# Fitting a nanobody to a Spirosoma LytTR regulator

The site on this LytTR family transcriptional regulator from Spirosoma posed a mixed chemical problem. Acidic side chains and exposed backbone lay beside leucines and aromatic rings, so a binder had to cover greasy surface while giving polar groups new partners in place of water. All structures and binding outcomes described here were computed by a structure prediction model, not measured.

Target sequence: MQARPGAGVRHQIEPDSVIAVTADGNYSYIHLINGERLYVSRTLSWFTQRWPELLRIHKHALINPGFINQYQLKMGKRPIGHVVMKTNLRLEVSRRRIREVETFLGQQS

Starting nanobody: QLQLVESGGGLVQAGGSMRLSCAASRNSGIIEMGWHRQAPGKQRELVATIVVVATNYADSVKGRFTISRDNTKNTVYLQMNSLKVEDTAVYYCAARLYPSKYLYWGQGTQVTVSS

In silico complex, binder last:
Amino acid sequence: MQARPGAGVRHQIEPDSVIAVTADGNYSYIHLINGERLYVSRTLSWFTQRWPELLRIHKHALINPGFINQYQLKMGKRPIGHVVMKTNLRLEVSRRRIREVETFLGQQS
Amino acid sequence: QLQLVESGGGLVQAGGSMRLSCAASRNSGIIEMGWHRQAPGKQRELVATIVVVATNYADSVKGRFTISRDNTKNTVYLQMNSLKVEDTAVYYCAARLYPSKYLYWGQGTQVTVSS
């Protein structure tokens, strides 16, 4: 019995080239480390299953934590936060997800 | 599925310097990289970690050791200055890969500091 090899090899984007995926309706932008964007007819949910190493920070955004340049998370009554990726892409962290994000990034005040 | 390969160890005289490197097989998903060491007969101990730009050091190495990370080469470095005999140990690279809470380990590189 042969595993179906073609699904993983046809025009696959290497995860090491991906800094973030952002939603645009039923489509997504794949943001690449070289600064280019690819526009694809896949929703963000599809990418969460495909690339489980991407961290969800917002209902409209996944990031690759290996390519974070800097971030700021302000906890408290009205938590706010953002990340800046290596390509200077700035993305907000939603209030719903800010505690989970803080847990994984391990920031100490 | 994450491989870590250390290099740069060896023999150095006390007071000397040495730079360790750790190459990761990928950068995607890596939250944290770091160095631990284990001297003969002792437990493995944390030396230094880096999460994004935030660094953390064991008290015994502060001011002498510097960790840095080059994400374009999937590599973390440990610059060790003013080496002491008590720095003699096997140095292990470690990394944490989202979403796992566990560390991946390299095979280690020996650092020997002679008086």
């Amino acid at each position: 019995m042969q595993a179906r090899p073609g699904a993983g090899v046809r025009h696959q984007i290497e995860p090491d080239s991906v800094i973030a995926v952002t939603a645009d309706g039923n489509y997504s932008y794949i943001h690449l480390i070289n600064g280019e964007r690819l526009y694809v007819s896949r929703t963000l949910s599809w990418f969460t299953q495909r690339w489980p190493e991407l961290l969800r920070i917002h209902k409209h955004a996944l990031i690759n934590p290996g390519f974070i340049n800097q971030y700021q998370l302000k906890m408290g009554k009205r938590p706010i936060g953002h990340v800046v990726m290596k390509t200077n892409l700035r993305l907000e962290v939603s209030r719903r997800r800010i505690r989970e994000v803080e847990t994984f990034l391990g920031q100490q005040s | 599925q994450l491989q870590l390969v250390e290099s740069g160890g060896g023999l150095v005289q006390a007071g000397g310097s040495m730079r360790l490197s750790c190459a990761a097989s990928r950068n995607s998903g890596i939250i944290e990289m770091g160095w631990h060491r284990q001297a003969p007969g002792k437990q493995r101990e944390l030396v230094a970690t880096i999460v994004v730009v935030a660094t953390n050091y064991a008290d015994s190495v502060k001011g002498r050791f510097t960790i840095s990370r080059d994400n374009t080469k999937n590599t973390v470095y440990l610059q060790m200055n003013s080496l002491k005999v008590e720095d003699t140990a096997v140095y292990y690279c470690a990394a944490r890969l989202y979403p796992s809470k566990y560390l991946y380990w390299g095979q280690g590189t020996q650092v020997t500091v002679s008086s």

Residues are numbered sequentially along each chain, not by an antibody scheme. In the starting model, the binder's CDR1 loop supplied the polar contacts, with R26 through I30 engaging target D16, E53, N64 and G66. Binder I31, V51 and V52 covered a patch formed by target P65, I68, Y71, F104 and L105. From CDR3, Y98 lay against target E53, L54, L55 and F104. Each trial was made from, and compared with, the best design so far, called the working design.

## Trial 1: P99->R

When P99->R was made, the nanobody was predicted to bind far worse. Binder P99, in CDR3, had only grazed target P52 and F104, yet the arginine variant could not be placed reliably. Proline restricts the backbone, so it may have served to shape the loop. The mutation was dropped.

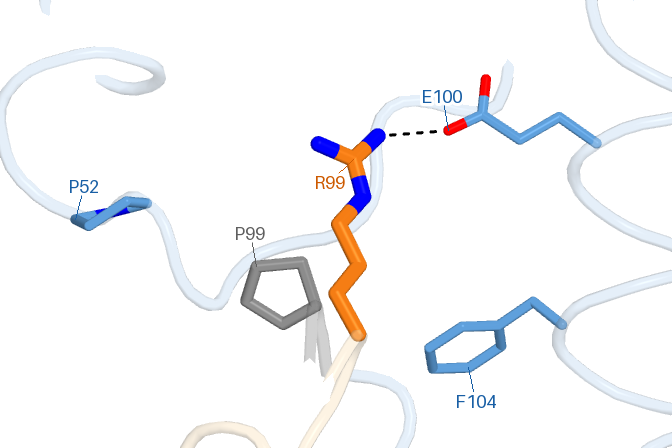
P99->R near target P52, E100 and F104, with the old side chain in gray, the new one in orange and target residues in blue. In every panel, a dashed line is a polar contact in that particular model; only those that persist from model to model count as bonds in the text.

## Trial 2: R26->N + V51->F + Y98->W

R26->N + V51->F + Y98->W greatly weakened predicted binding and was discarded. No dependable complex emerged. Asparagine lacked the charge for binder R26's salt bridge to target E53, while larger rings replaced the valine against target L105 and the tyrosine against target L54, L55 and F104. Any of these changes could have been responsible.

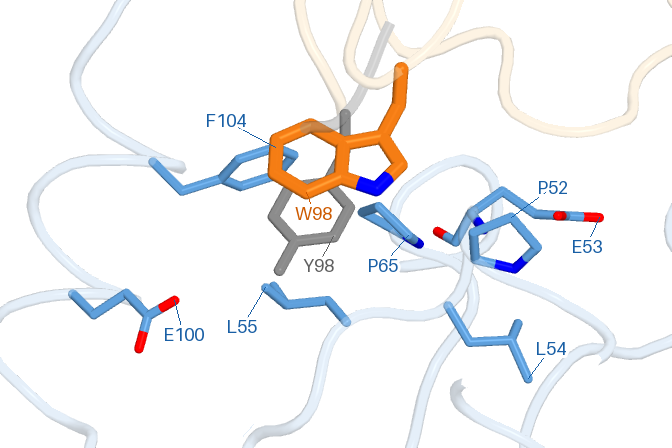
Y98->W with target residues including E53, L54, L55 and F104.

## Trial 3: S28->R + V52->I + Y98->R

The binder bearing S28->R + V52->I + Y98->R was expected to stick far less well than the working design, which stayed in place. Its position on the target became uncertain. Binder S28 had nestled against target P15 and D16 and hydrogen-bonded to target E53 and N64, a space probably too tight for arginine. However, the ring at binder 98 was lost too, and the valine against target I68 and Y71 was enlarged, so the causes could not be separated.

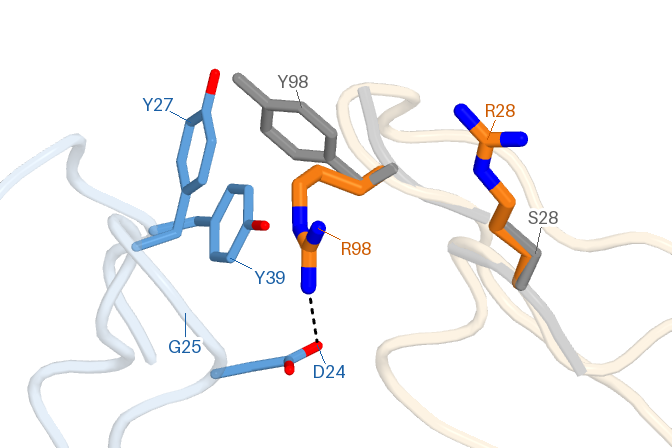
Y98->R and S28->R near target D24, G25, Y27 and Y39, with the old binder laid onto the new pose.

## Trial 4: N27->H + I50->V + A54->R

N27->H + I50->V + A54->R strongly favored complex formation in the model, and this variant became the working design. Binder H27 kept the asparagine's contacts with target D16, G66 and F67, and position 50 made no lasting contact before or after. Where alanine had been out of reach, R54 hydrogen-bonded to target Y71 and the backbone of L105. Binder V52 also gained contact with target L105, and binder V53 with target N69. The arginine offered a plausible explanation, but this trial did not isolate it.

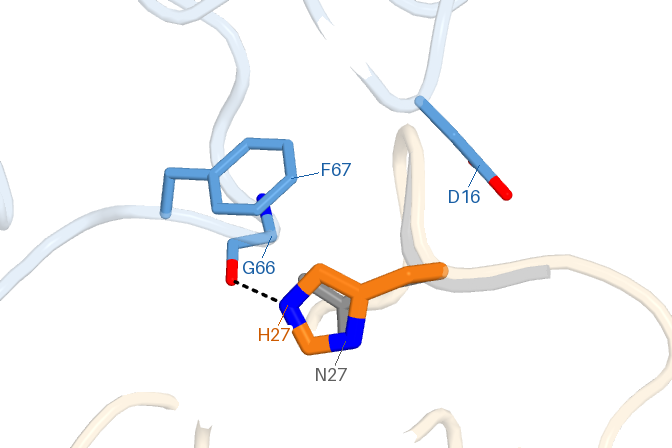
N27->H beside target D16, G66 and F67.

## Trial 5: H27->N

With H27->N, the nanobody was predicted to bind worse, so histidine stayed. Both residues hydrogen-bonded to target D16 and G66 and rested against G66 and F67. Binder framework residue N71 even gained a hydrogen bond to the backbone of target G66, so the contacts did not explain the loss.

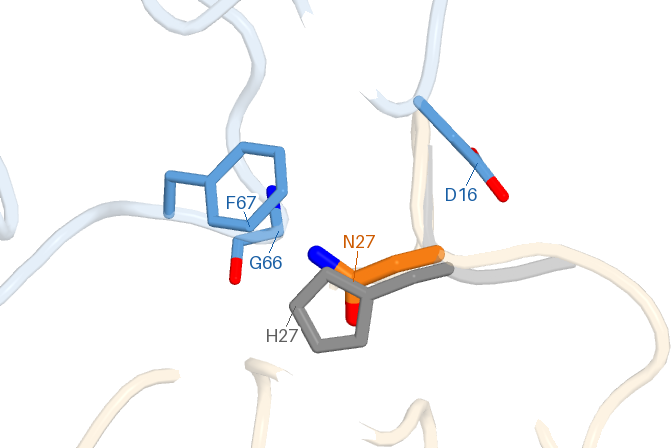
H27->N beside target D16, G66 and F67.

## Trial 6: Y98->L

Y98->L sharply weakened computed binding and was rejected. In the working design, the tyrosine had spread across target E53, L54, L55, P65 and F104, whereas the leucine variant found no convincing placement. Leucine is hydrophobic but shorter and branched, which suggested that greasiness alone was not enough here.

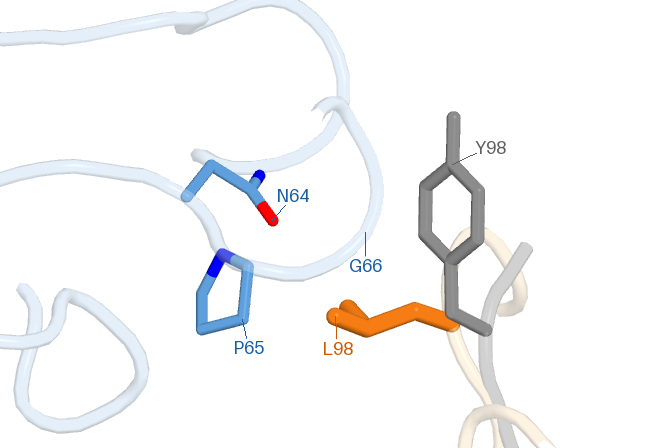
Y98->L near target N64, P65 and G66, with the old binder laid onto the new pose.

## Trial 7: V53->E

The binder bearing V53->E was predicted to stick better than the working design and replaced it. Valine had rested against target N69, which the glutamate only brushed. Contact with target L105 passed from binder V52 to V51, and binder K101 lost contact with target F104. No salt bridge appeared, so the reason was unclear, although a charged side chain may have suited a position open to water.

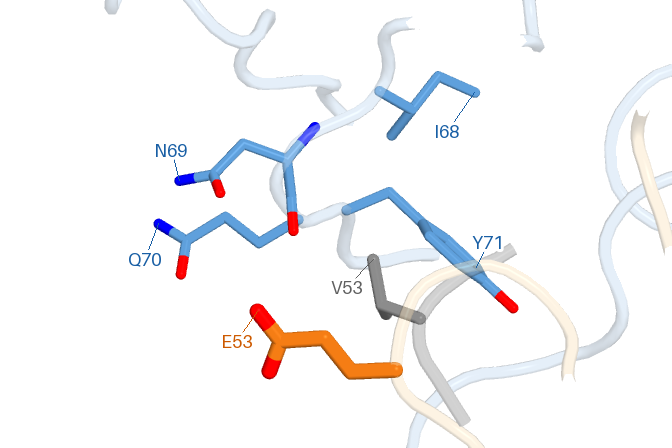
V53->E beside target I68, N69, Q70 and Y71.

## Trial 8: V52->L

V52->L strongly disfavored modelled complex formation and was not kept. Leucine still met target I68 and Y71, as valine had, but neighboring binder V51 lost its contact with target L105. The longer side chain may have nudged CDR2 out of position. A residue can keep its own partners and still disturb the fit next door.

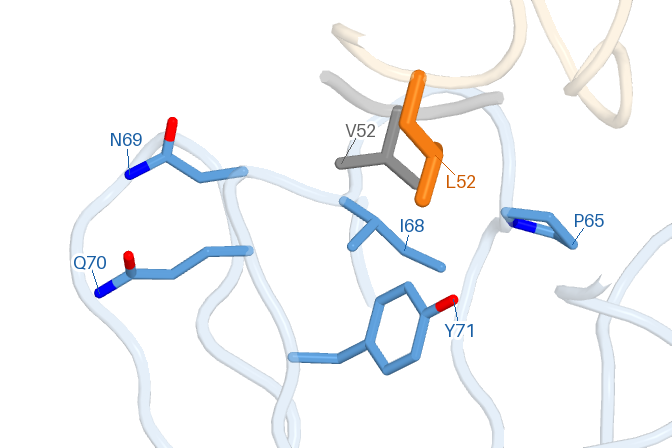
V52->L with target residues including P65, I68 and Y71.

## Trial 9: H27->N + V51->L + Y98->F

Once H27->N + V51->L + Y98->F was made, the nanobody was expected to bind far worse, and the set was dropped. The model gave no trustworthy arrangement from which to read new contacts. Phenylalanine lacked the hydroxyl of binder Y98, leucine enlarged the residue facing target L105, and asparagine replaced the ring beside target F67. Their individual costs remained unknown.

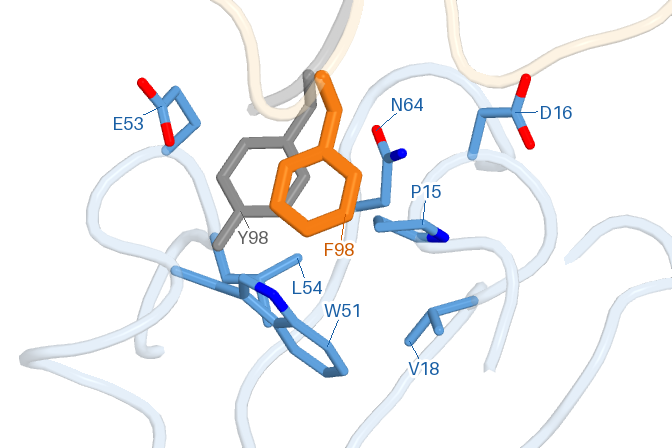
Y98->F near target P15, D16, E53 and L54, with the old binder laid onto the new pose.

## Trial 10: I31->L

I31->L weakened predicted binding, so isoleucine was retained. Both side chains lay against target P65 and F104, leaving no lost contact to blame. The two are isomers that branch at different carbons, and isoleucine's shape may simply have matched this surface more closely.

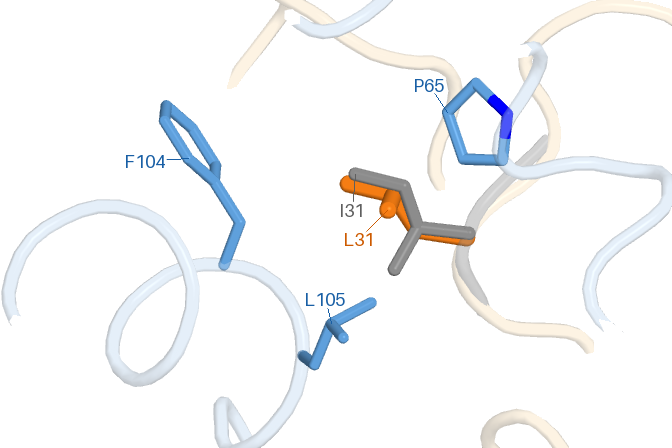
I31->L beside target P65, F104 and L105.

## Trial 11: Y98->L

The binder bearing Y98->L, now alongside glutamate at position 53, was predicted to stick far less well than the working design. Without the ring against target E53, L54, L55 and F104, it again could not be positioned with confidence. The change in CDR2 evidently had not made the tyrosine dispensable, and Y98 stayed.

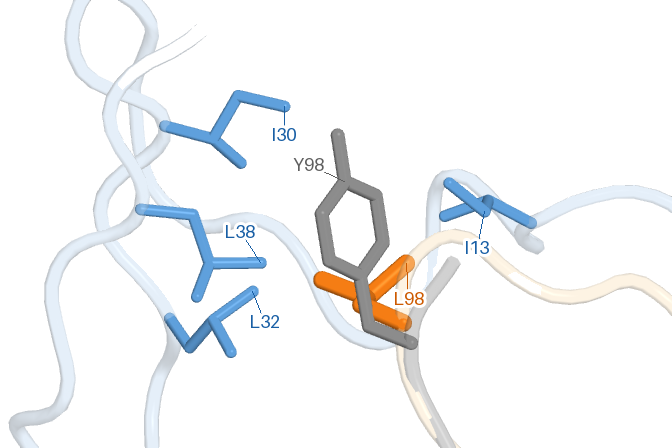
Y98->L near target I13, I30, L32 and L38, with the old binder laid onto the new pose.

## Trial 12: G29->D + V52->I + R54->S

G29->D + V52->I + R54->S heavily disfavored complex formation in the prediction and was discarded. No well-defined complex remained. Binder G29 had bonded through its backbone to target N64, where aspartate might have been crowded. Isoleucine added bulk against target I68 and Y71, and serine was probably too short for R54's hydrogen bond to the backbone of target L105. None could be singled out.

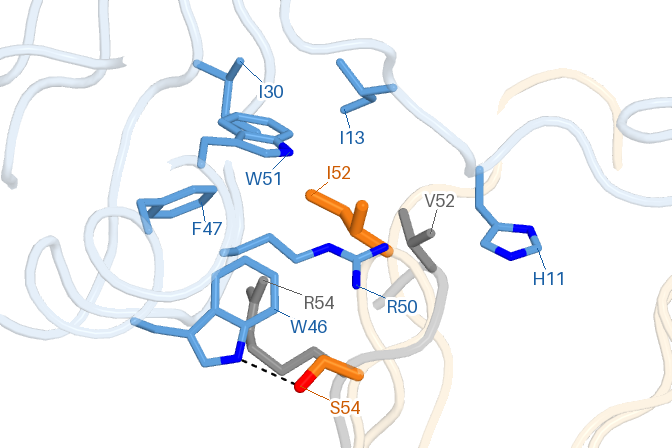
V52->I and R54->S near target W46, F47, R50 and W51, with the old binder laid onto the new pose.

## Trial 13: R54->H

When R54->H was made, the nanobody was computed to bind worse, and arginine was kept. Histidine leaned against target Y71 but gave up the hydrogen bond to the backbone of target L105. This single mutation suggested that a long, flexible hydrogen-bond donor suited the position better than a compact ring.

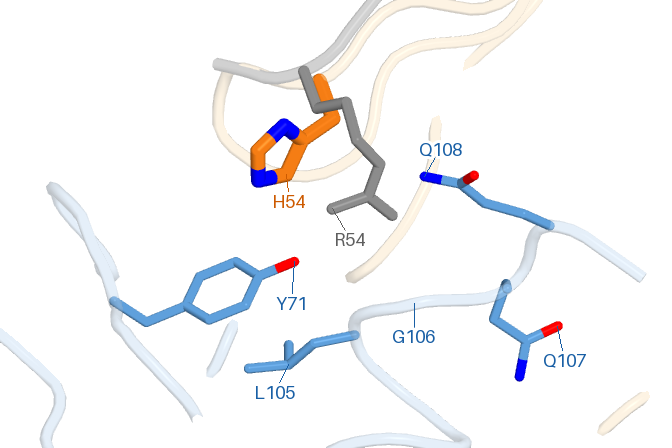
R54->H with target residues including Y71, L105 and G106.

## Trial 14: H27->Y + G29->S + Y98->W

H27->Y + G29->S + Y98->W greatly weakened predicted binding and was rejected. The binder shifted on the target. Its Y27 met target I33, F67 and K86, and its S29 touched target F67 instead of bonding to N64. Binder W98 bonded to the backbone of target E53 and reached P65, F104 and Q108, while binder I31 and V51 also gained contact with Q108. However, binder R26 lost its salt bridge, and S28 lost its contact with target P15 and its backbone bond to D16. The new contacts apparently could not make up for the disrupted CDR1 network.

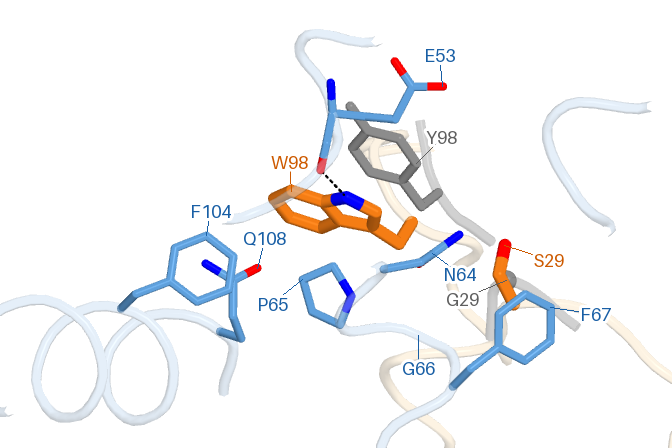
Y98->W and G29->S near target E53, N64, F67 and F104, with the old binder laid onto the new pose.

## Trial 15: H27->N

The binder bearing H27->N was predicted to stick better than the working design and took its place. Contacts with target D16, G66 and F67 were unchanged and did not explain the gain. The same mutation had lost in trial 5, before V53->E was present. The preference may have depended on that background, or it may have reflected variability in the predictions.

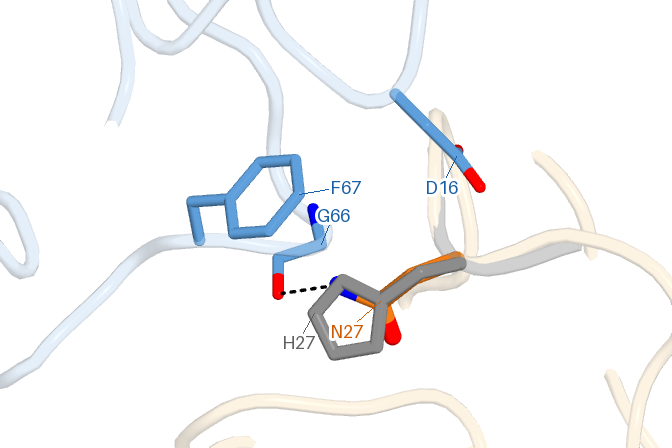
H27->N with target D16, G66 and F67.

## Trial 16: P99->V

P99->V strongly disfavored predicted complex formation, so proline remained. It had made only glancing contact with target P52, E53 and F104, yet the valine variant had no reliable placement. Since a small hydrophobic residue had now failed as well as a large charged one, proline's likely role was to hold CDR3 in shape beside Y98.

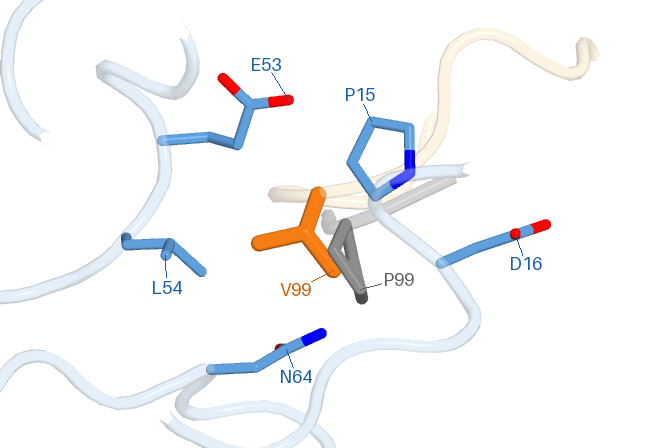
P99->V near target P15, D16, E53, L54 and N64, with the old binder laid onto the new pose.

## The resulting design and what the target wants

The best design in the series was that of trial 15. It carried I50->V + V53->E + A54->R, with position 27 back at asparagine. It was predicted to bind far better than the start, and its interface was modelled with confidence.

Final nanobody: QLQLVESGGGLVQAGGSMRLSCAASRNSGIIEMGWHRQAPGKQRELVATVVVERTNYADSVKGRFTISRDNTKNTVYLQMNSLKVEDTAVYYCAARLYPSKYLYWGQGTQVTVSS

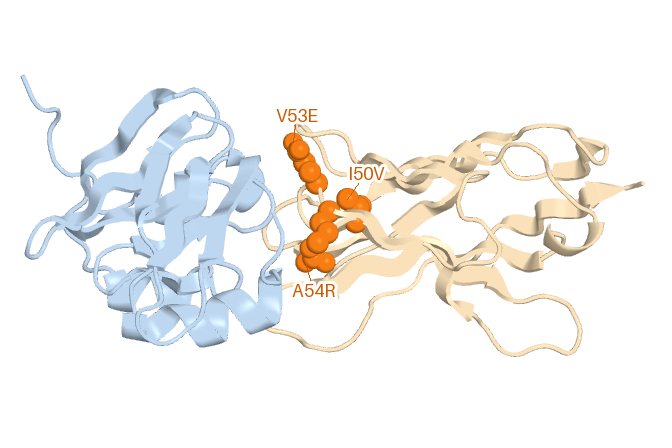
The final complex, with the target in pale blue, the binder in pale orange and the side chains that differ from the start as orange spheres.

On the polar side of the site, the predictions favored an intact CDR1 network: positively charged R26 against target E53, small polar S28 among target D16, E53 and N64, and G29 bonded to target N64. These positions were changed only in combinations, so their individual needs remained inferences. Binder position 27 accommodated asparagine or histidine against target G66 and F67, with asparagine preferred in the final background.

On the hydrophobic side, the predictions favored specific shapes: binder I31 against target P65 and F104, V52 against target I68 and Y71, and Y98 across target E53, L54, L55 and F104, followed by P99. Binder V51 covered target L105, though it was never varied alone. Further along CDR2, they favored glutamate at 53 and, at 54, an arginine able to reach the backbone of target L105.

The predictions argued against leucine at binder 31, 52 or 98, histidine at 54 and replacement of the proline at 99. They also disfavored every combination that altered Y98 or enlarged S28 or G29, even when it brought new contacts.